# Fitting a nanobody to an ACT domain

The surface this nanobody covers is a patch of strands and loops, where a phenylalanine and several valines lie among arginines and aspartates. It belongs to an ACT domain-containing protein from Cytophagales.

Target: MNNSVTANEVTPATYRVVGFDRLRFVDDVTNAIPQDDTCRIVGLSFLADGVRVDGRLTVNIPDEGHRMKLDRQLRAIRGIVSVTQIN

Starting nanobody: QLQLVESGGGLVQAGGSLRLSCTASGSVNAQGWFRQGPGKEREFVASINWESGITYYVDSVKGRFTISRDNAKNTLYLQMNSLKSEDTAVYYCAAVVGRGSDYSNHWGKGTRVTVSS

The two are predicted to dock like this:
Amino acid sequence: MNNSVTANEVTPATYRVVGFDRLRFVDDVTNAIPQDDTCRIVGLSFLADGVRVDGRLTVNIPDEGHRMKLDRQLRAIRGIVSVTQIN
Amino acid sequence: QLQLVESGGGLVQAGGSLRLSCTASGSVNAQGWFRQGPGKEREFVASINWESGITYYVDSVKGRFTISRDNAKNTLYLQMNSLKSEDTAVYYCAAVVGRGSDYSNHWGKGTRVTVSS
């Protein structure tokens, strides 16, 4: 089993992200992630039901500063209902 | 059980204004307005997060519609100005309520807005 020997092992953060079902909500979620090599999306799963978009975002985040920035950016998404880190 | 009661719909001439109200019977995490025009799918119009106060509008109504709230009355408002025939729809109030680790969706029965040209 390879696992701990890989370079760039970081603690992934998983967020439950809930918002109103609107065009481009998930686009805004992905755009909240820094585009500078420091964070990488590992998992993205969202469902929309006509009222609510609800899903999970898992990101490899290199340090606490980037985690706090991502948390703030997610909470600023228009139409957001809740952002909760669940790990 | 949460109830949402809309009011304020009616017939109005293009260019006119209406104010919709939606009163919630209990606490909510977020509220918004959706609308469904004749022969169209229901679409999101505007929302407000109750905790943060952050608002959002679909592009077609920006600058014309304003969402606001009265926390003491648990009432959400939609002020609609410069109305166009394309705004004709049944307007629904919707709410999202947290329940432990899950959420439930609620909406009202709608209020009809007709904009005559």

All structures and binding outcomes here are predicted, and none is measured. Numbering is sequential along each chain, not by an antibody scheme. Each round alters the binder's baseline, the best design so far, and only a predicted gain is carried forward.

## Round 1: Y103V

Problem: Binder Y103 lies against target R16, V18, R52 and S82, hydrogen-bonding to the last. What does Y103V do?

Solution: The prediction hardly moves. Valine keeps only the R52 contact, so the ring's wider reach seems dispensable.

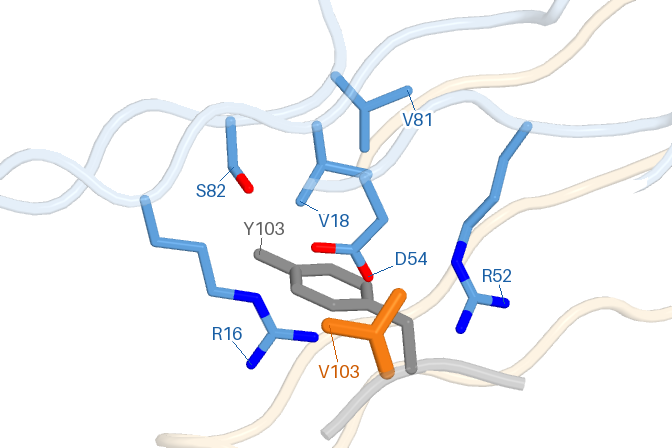
Y103V near target R16, V18, R52 and S82, with the old side chain gray, the new orange and target residues blue. The close-ups each come from a single predicted structure, whose polar contacts are dashed; the text goes by what most predictions agree on, which may be fewer bonds.

## Round 2: Y103D

Problem: Can Y103D put an acid in the ring's place, beside target R16 and R52?

Solution: The result is a predicted loss, with no reliable binding pose. Since valine is tolerated, the likely trouble is a negative charge near target V18 and D54.

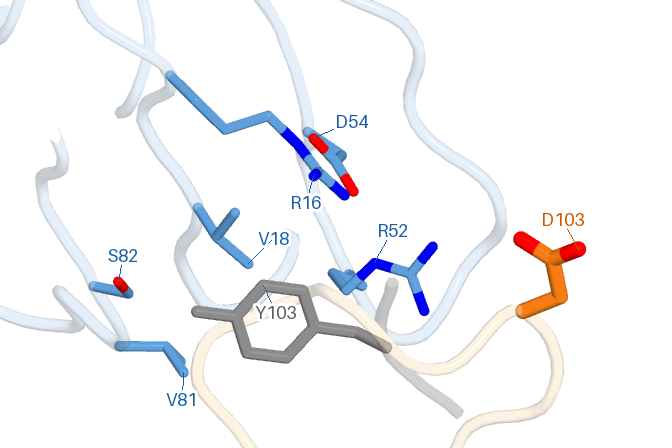
Y103D, overlaid on the earlier pose, near target R16, V18, R52 and D54.

## Round 3: Y103W and N105E

Problem: Binder Y103 and N105 both touch target R52, and N105 also meets D49 and V51. What if Y103W and N105E enlarge both?

Solution: Together they bring a predicted loss. The pose is uncertain, and neither substitution can be blamed alone.

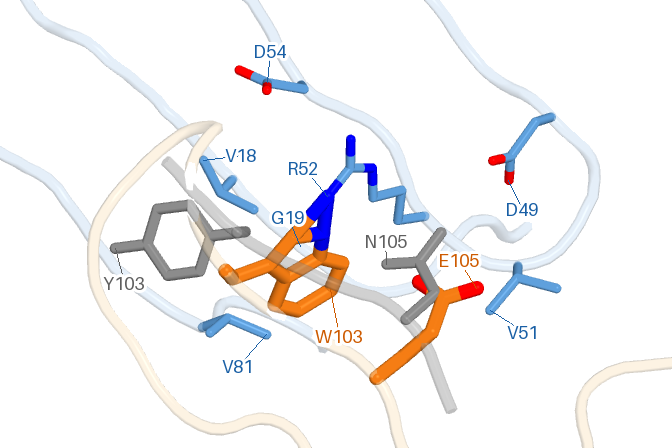
Y103W and N105E near target V18, D49, V51 and R52.

## Round 4: N105D

Problem: Binder N105 hydrogen-bonds to target D49 and R52. How does N105D fare between these opposite charges?

Solution: It is a predicted draw. A salt bridge forms with R52, perhaps offset by repulsion from D49.

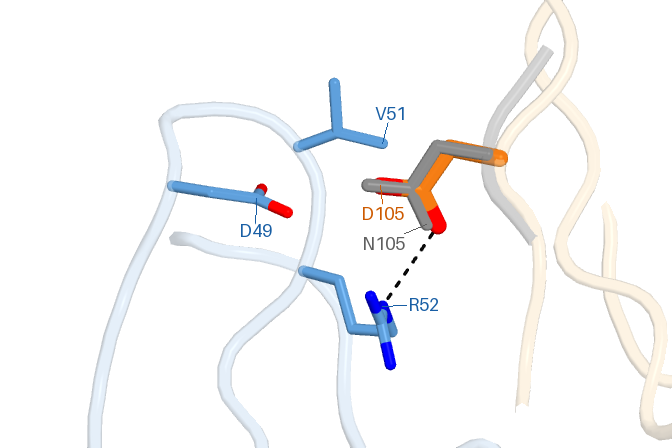
N105D beside target D49, V51 and R52.

## Round 5: Y56R and Y103W

Problem: Binder Y56 rests on target R22 and R78, while Y103 covers the strands. What comes of Y56R with Y103W?

Solution: A predicted loss follows, without a dependable pose. Arginine could repel the target's arginines, but Y103W also appeared in an earlier losing pair.

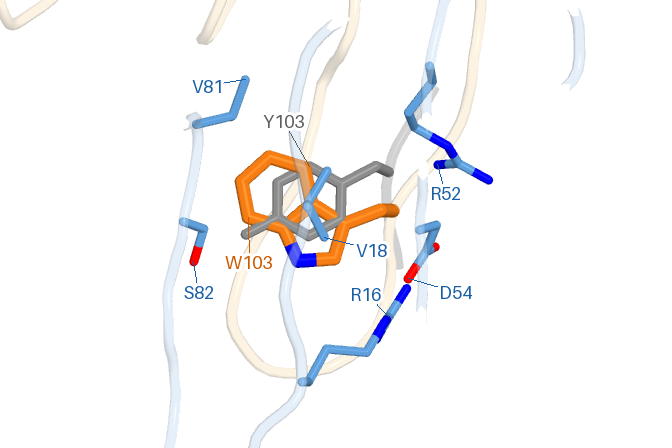
Y103W near target R16, V18, R52 and S82.

## Round 6: N49L

Problem: Binder N49 hydrogen-bonds to the backbone of target I80 and V81. What happens when N49L removes its amide?

Solution: A predicted gain makes this the baseline. Leucine packs against V81, suggesting that nonpolar contact suits this spot. Binder Y56 also trades target R22 for I77 and G79, which may contribute.

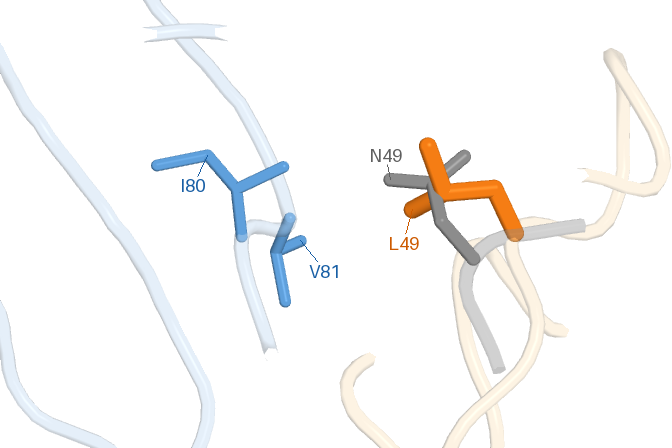
N49L beside target I80 and V81.

## Round 7: S104Y

Problem: Binder S104 only grazes target R52. Does S104Y make more of that contact?

Solution: The predicted loss is large. No trustworthy pose emerges, so the contacts leave the cause unexplained.

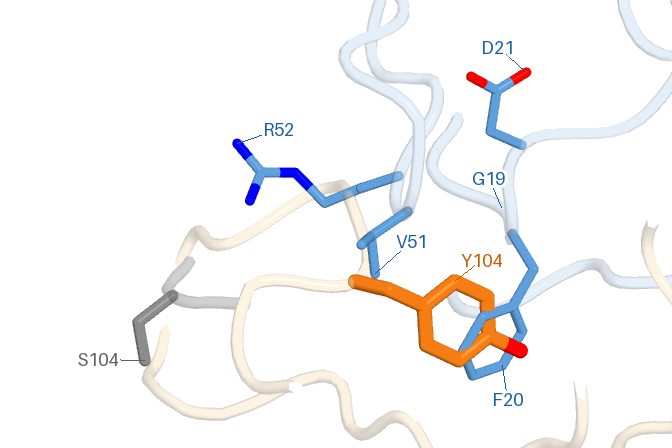
S104Y, overlaid on the earlier pose, near target F20, D21 and R52.

## Round 8: S47I and Y56W

Problem: Binder S47 touches target F20, while Y56 lines target I77 through I80 and bonds to R75's backbone. How do S47I and Y56W fare?

Solution: They produce a large predicted loss, with no convincing placement. Added bulk at either position could crowd the interface.

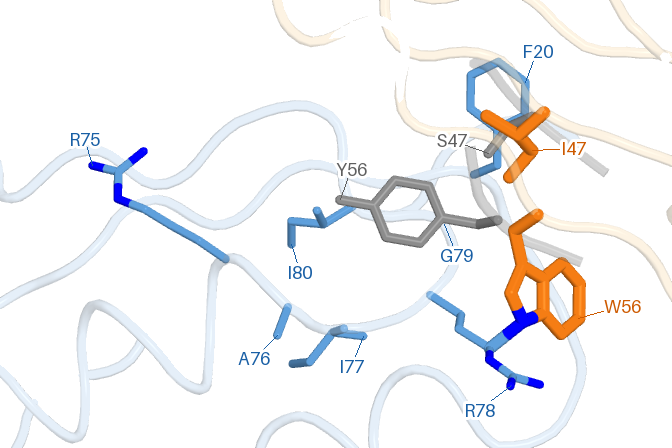
S47I and Y56W near target F20 and R75 through I80.

## Round 9: S47V and V96L

Problem: Binder S47 and V96 both meet target F20, and V96 also reaches V81. What if S47V and V96L add hydrocarbon there?

Solution: Predicted binding suffers a steep loss, and the pose is unresolved. Space around F20 may be tight, though neither substitution is tested alone.

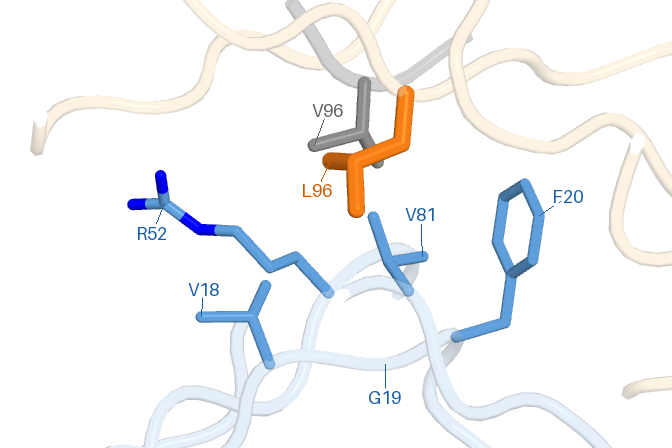
V96L near target F20, R52 and V81.

## Round 10: Y56L and A94T

Problem: Binder Y56 follows the target's R78 loop, and A94 skims target F20 and V51. What do Y56L and A94T change?

Solution: The pair gives a large predicted loss and no reliable pose. Leucine cannot keep tyrosine's side-chain hydrogen bond, and threonine adds bulk. Either might matter.

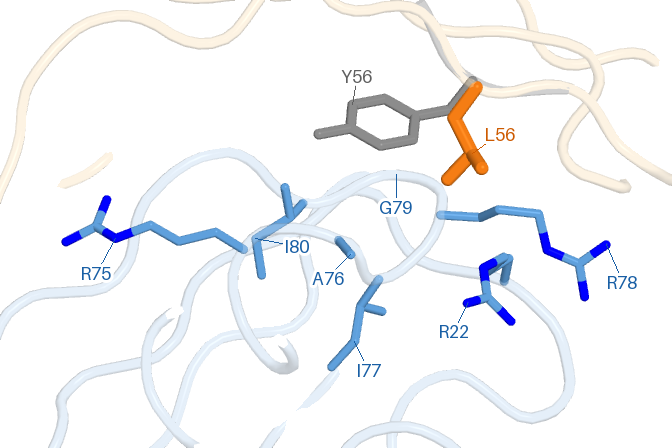
Y56L, overlaid on the earlier pose, near target R75 through I80.

## Round 11: N105S

Problem: Binder N105 bridges target D49 and R52 while touching V51. Is the shorter side chain of N105S enough?

Solution: Yes, it earns a predicted gain and joins the baseline. Serine keeps both hydrogen-bond partners, while binder A94 now meets target V51 and binder W107 meets target G50. The smaller residue may let the surfaces settle closer.

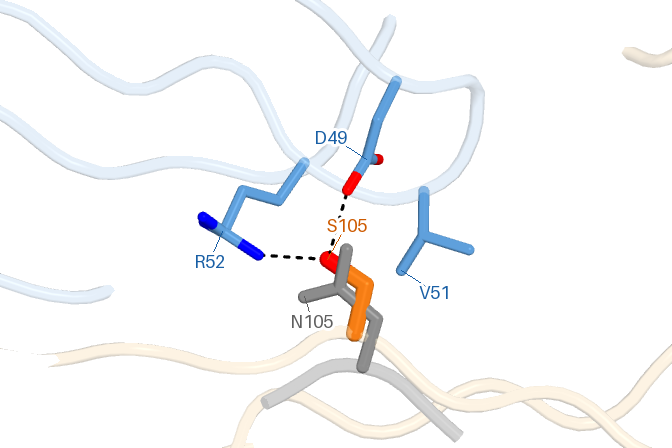
N105S beside target D49, V51 and R52.

## Round 12: S105L

Problem: Binder S105 bonds to target D49 and R52 beside nonpolar V51. Would S105L suit this mixed setting?

Solution: A heavy predicted loss results, with the pose in doubt. Leucine probably fails because it is bulkier and its side chain cannot hydrogen-bond.

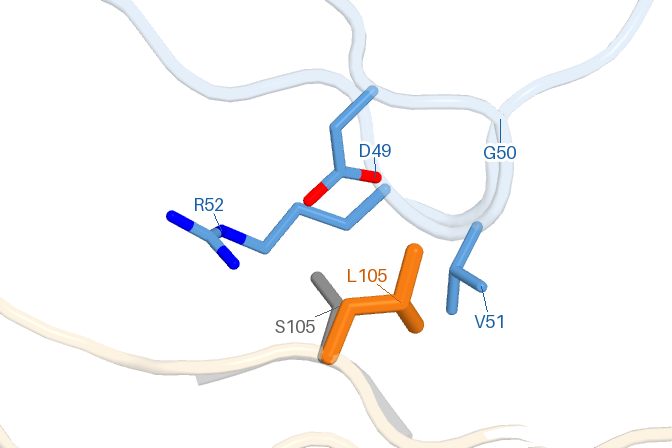
S105L, overlaid on the earlier pose, near target D49, V51 and R52.

## Round 13: S47P and A94L

Problem: Binder S47 sits against target F20, and binder A94 against target V51. What follows from S47P with A94L?

Solution: The predicted loss is severe, and no credible pose remains. Proline could distort the binder's strand, or leucine could overfill the space by V51.

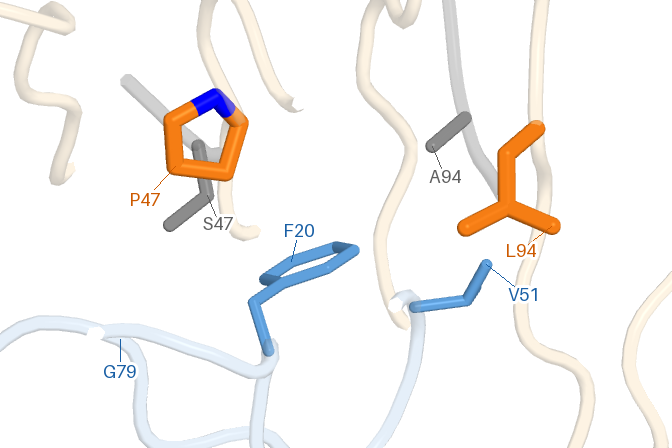
S47P and A94L near target F20, V51 and G79.

## Round 14: Y56S and G98I

Problem: Binder Y56 spans target I77 through I80, whereas G98 has no lasting contact. What do Y56S and G98I do together?

Solution: They yield a predicted gain, and both enter the baseline. Serine touches target R78 and hydrogen-bonds to G79's backbone, while isoleucine just brushes target V81 and S82. The new bond may help, but the credit cannot be divided.

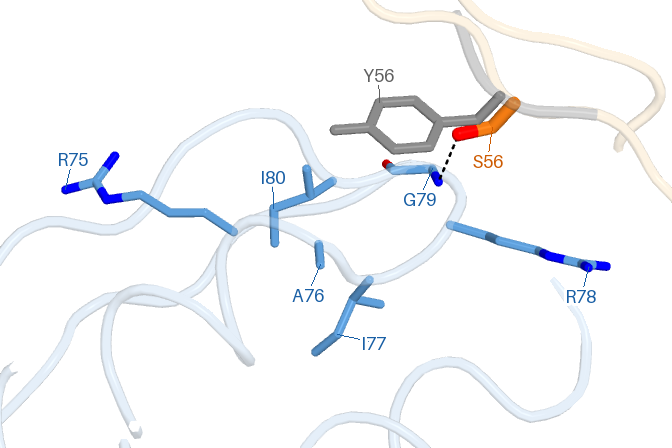
Y56S beside target R78 and G79.

## Round 15: L49F

Problem: Binder L49 leans on target V81. How does the ring of L49F compare?

Solution: It registers a predicted loss. Phenylalanine scarcely reaches V81, suggesting that shape matters here as well as hydrophobicity.

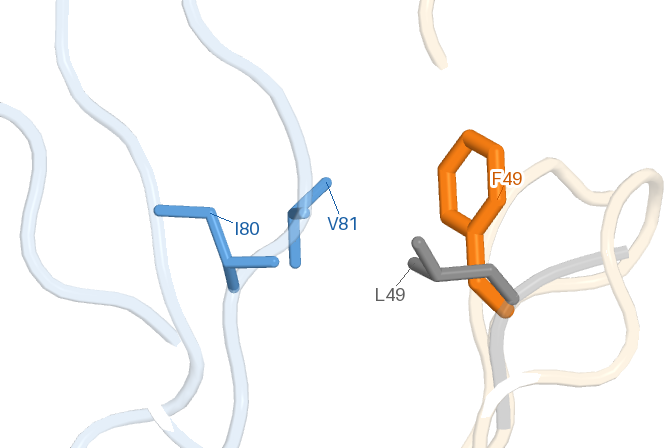
L49F beside target I80 and V81.

## Round 16: Y103V

Problem: Binder Y103 still contacts target R16, V18, R52 and S82. Does Y103V behave differently on this baseline?

Solution: Again the prediction is about level. Valine retains contact with R16 and R52, including a main-chain hydrogen bond to R52, which apparently suffices.

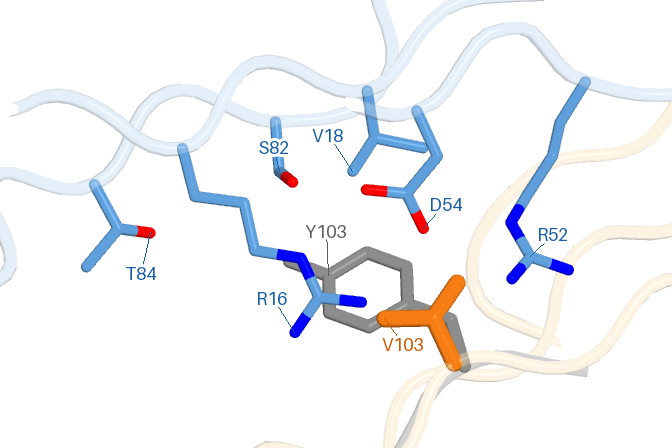
Y103V near target R16, V18, R52 and S82.

## Round 17: G32Y

Problem: Binder G32 makes only glancing contact with target F20. What if G32Y gives it a ring?

Solution: The outcome is a large predicted loss. The pose shifts, parting binder F34 from target F20 and V51, and binder S56 from target R78. Tyrosine itself makes little contact and seems to act as a wedge.

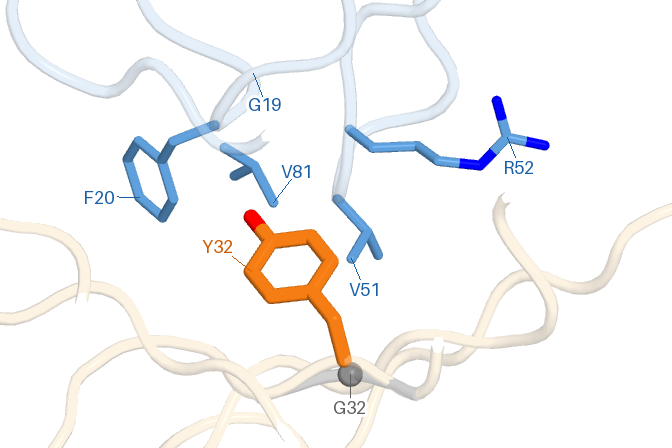
G32Y near target F20 and V51, with the old binder overlaid on the new pose.

## Round 18: S101Y

Problem: Binder S101 hydrogen-bonds through its backbone to target R16. Does S101Y make a difference?

Solution: Predicted binding is essentially unchanged. The bond persists, presumably because it needs no particular side chain.

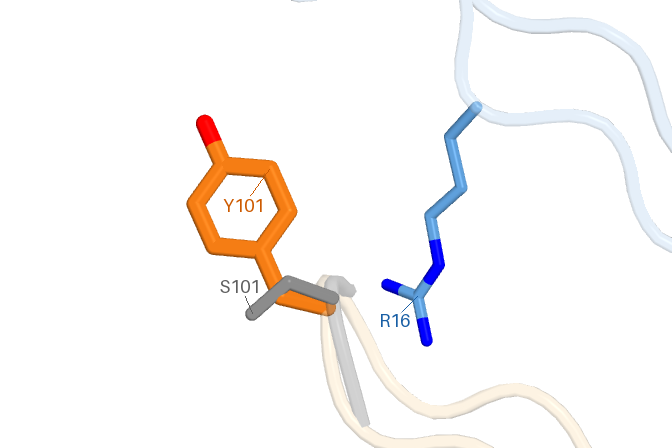
S101Y beside target R16.

## What this target wants

The best design carries N49L, Y56S, G98I and N105S, a large predicted gain over the start, with a confidently modelled interface.

Final nanobody: QLQLVESGGGLVQAGGSLRLSCTASGSVNAQGWFRQGPGKEREFVASILWESGITSYVDSVKGRFTISRDNAKNTLYLQMNSLKSEDTAVYYCAAVVIRGSDYSSHWGKGTRVTVSS

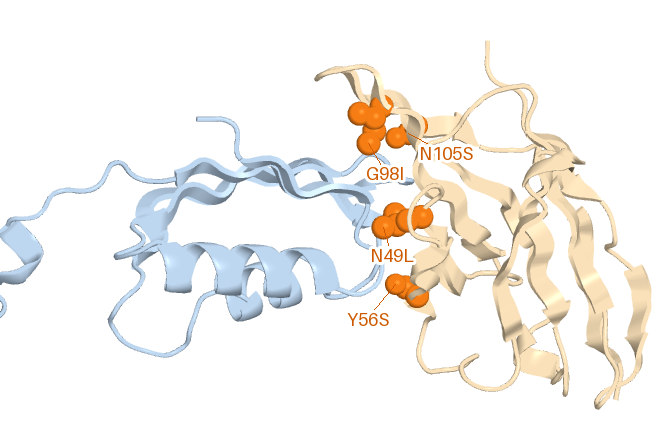
The final complex, with the target pale blue, the binder pale orange and side chains that differ from the start as orange spheres.

The predictions favor a snug, largely nonpolar cover for target F20, V51 and V81, supplied by binder A30, F34, F44, S47, L49, A94, V96 and W107. At binder position 49, leucine does better than asparagine or phenylalanine.

Around that core, they favor small hydrogen-bonding residues: serine at 105 for target D49 and R52, and serine at 56, tested only with G98I, for the backbone of target G79. Binder position 101 accepts serine or tyrosine, and 103 tyrosine or valine.

They disfavor aspartate at binder position 103, leucine at 105, and tyrosine at 32 or 104. Enlarging binder residues 47, 94 or 96 also looks risky, though that evidence comes only from paired substitutions.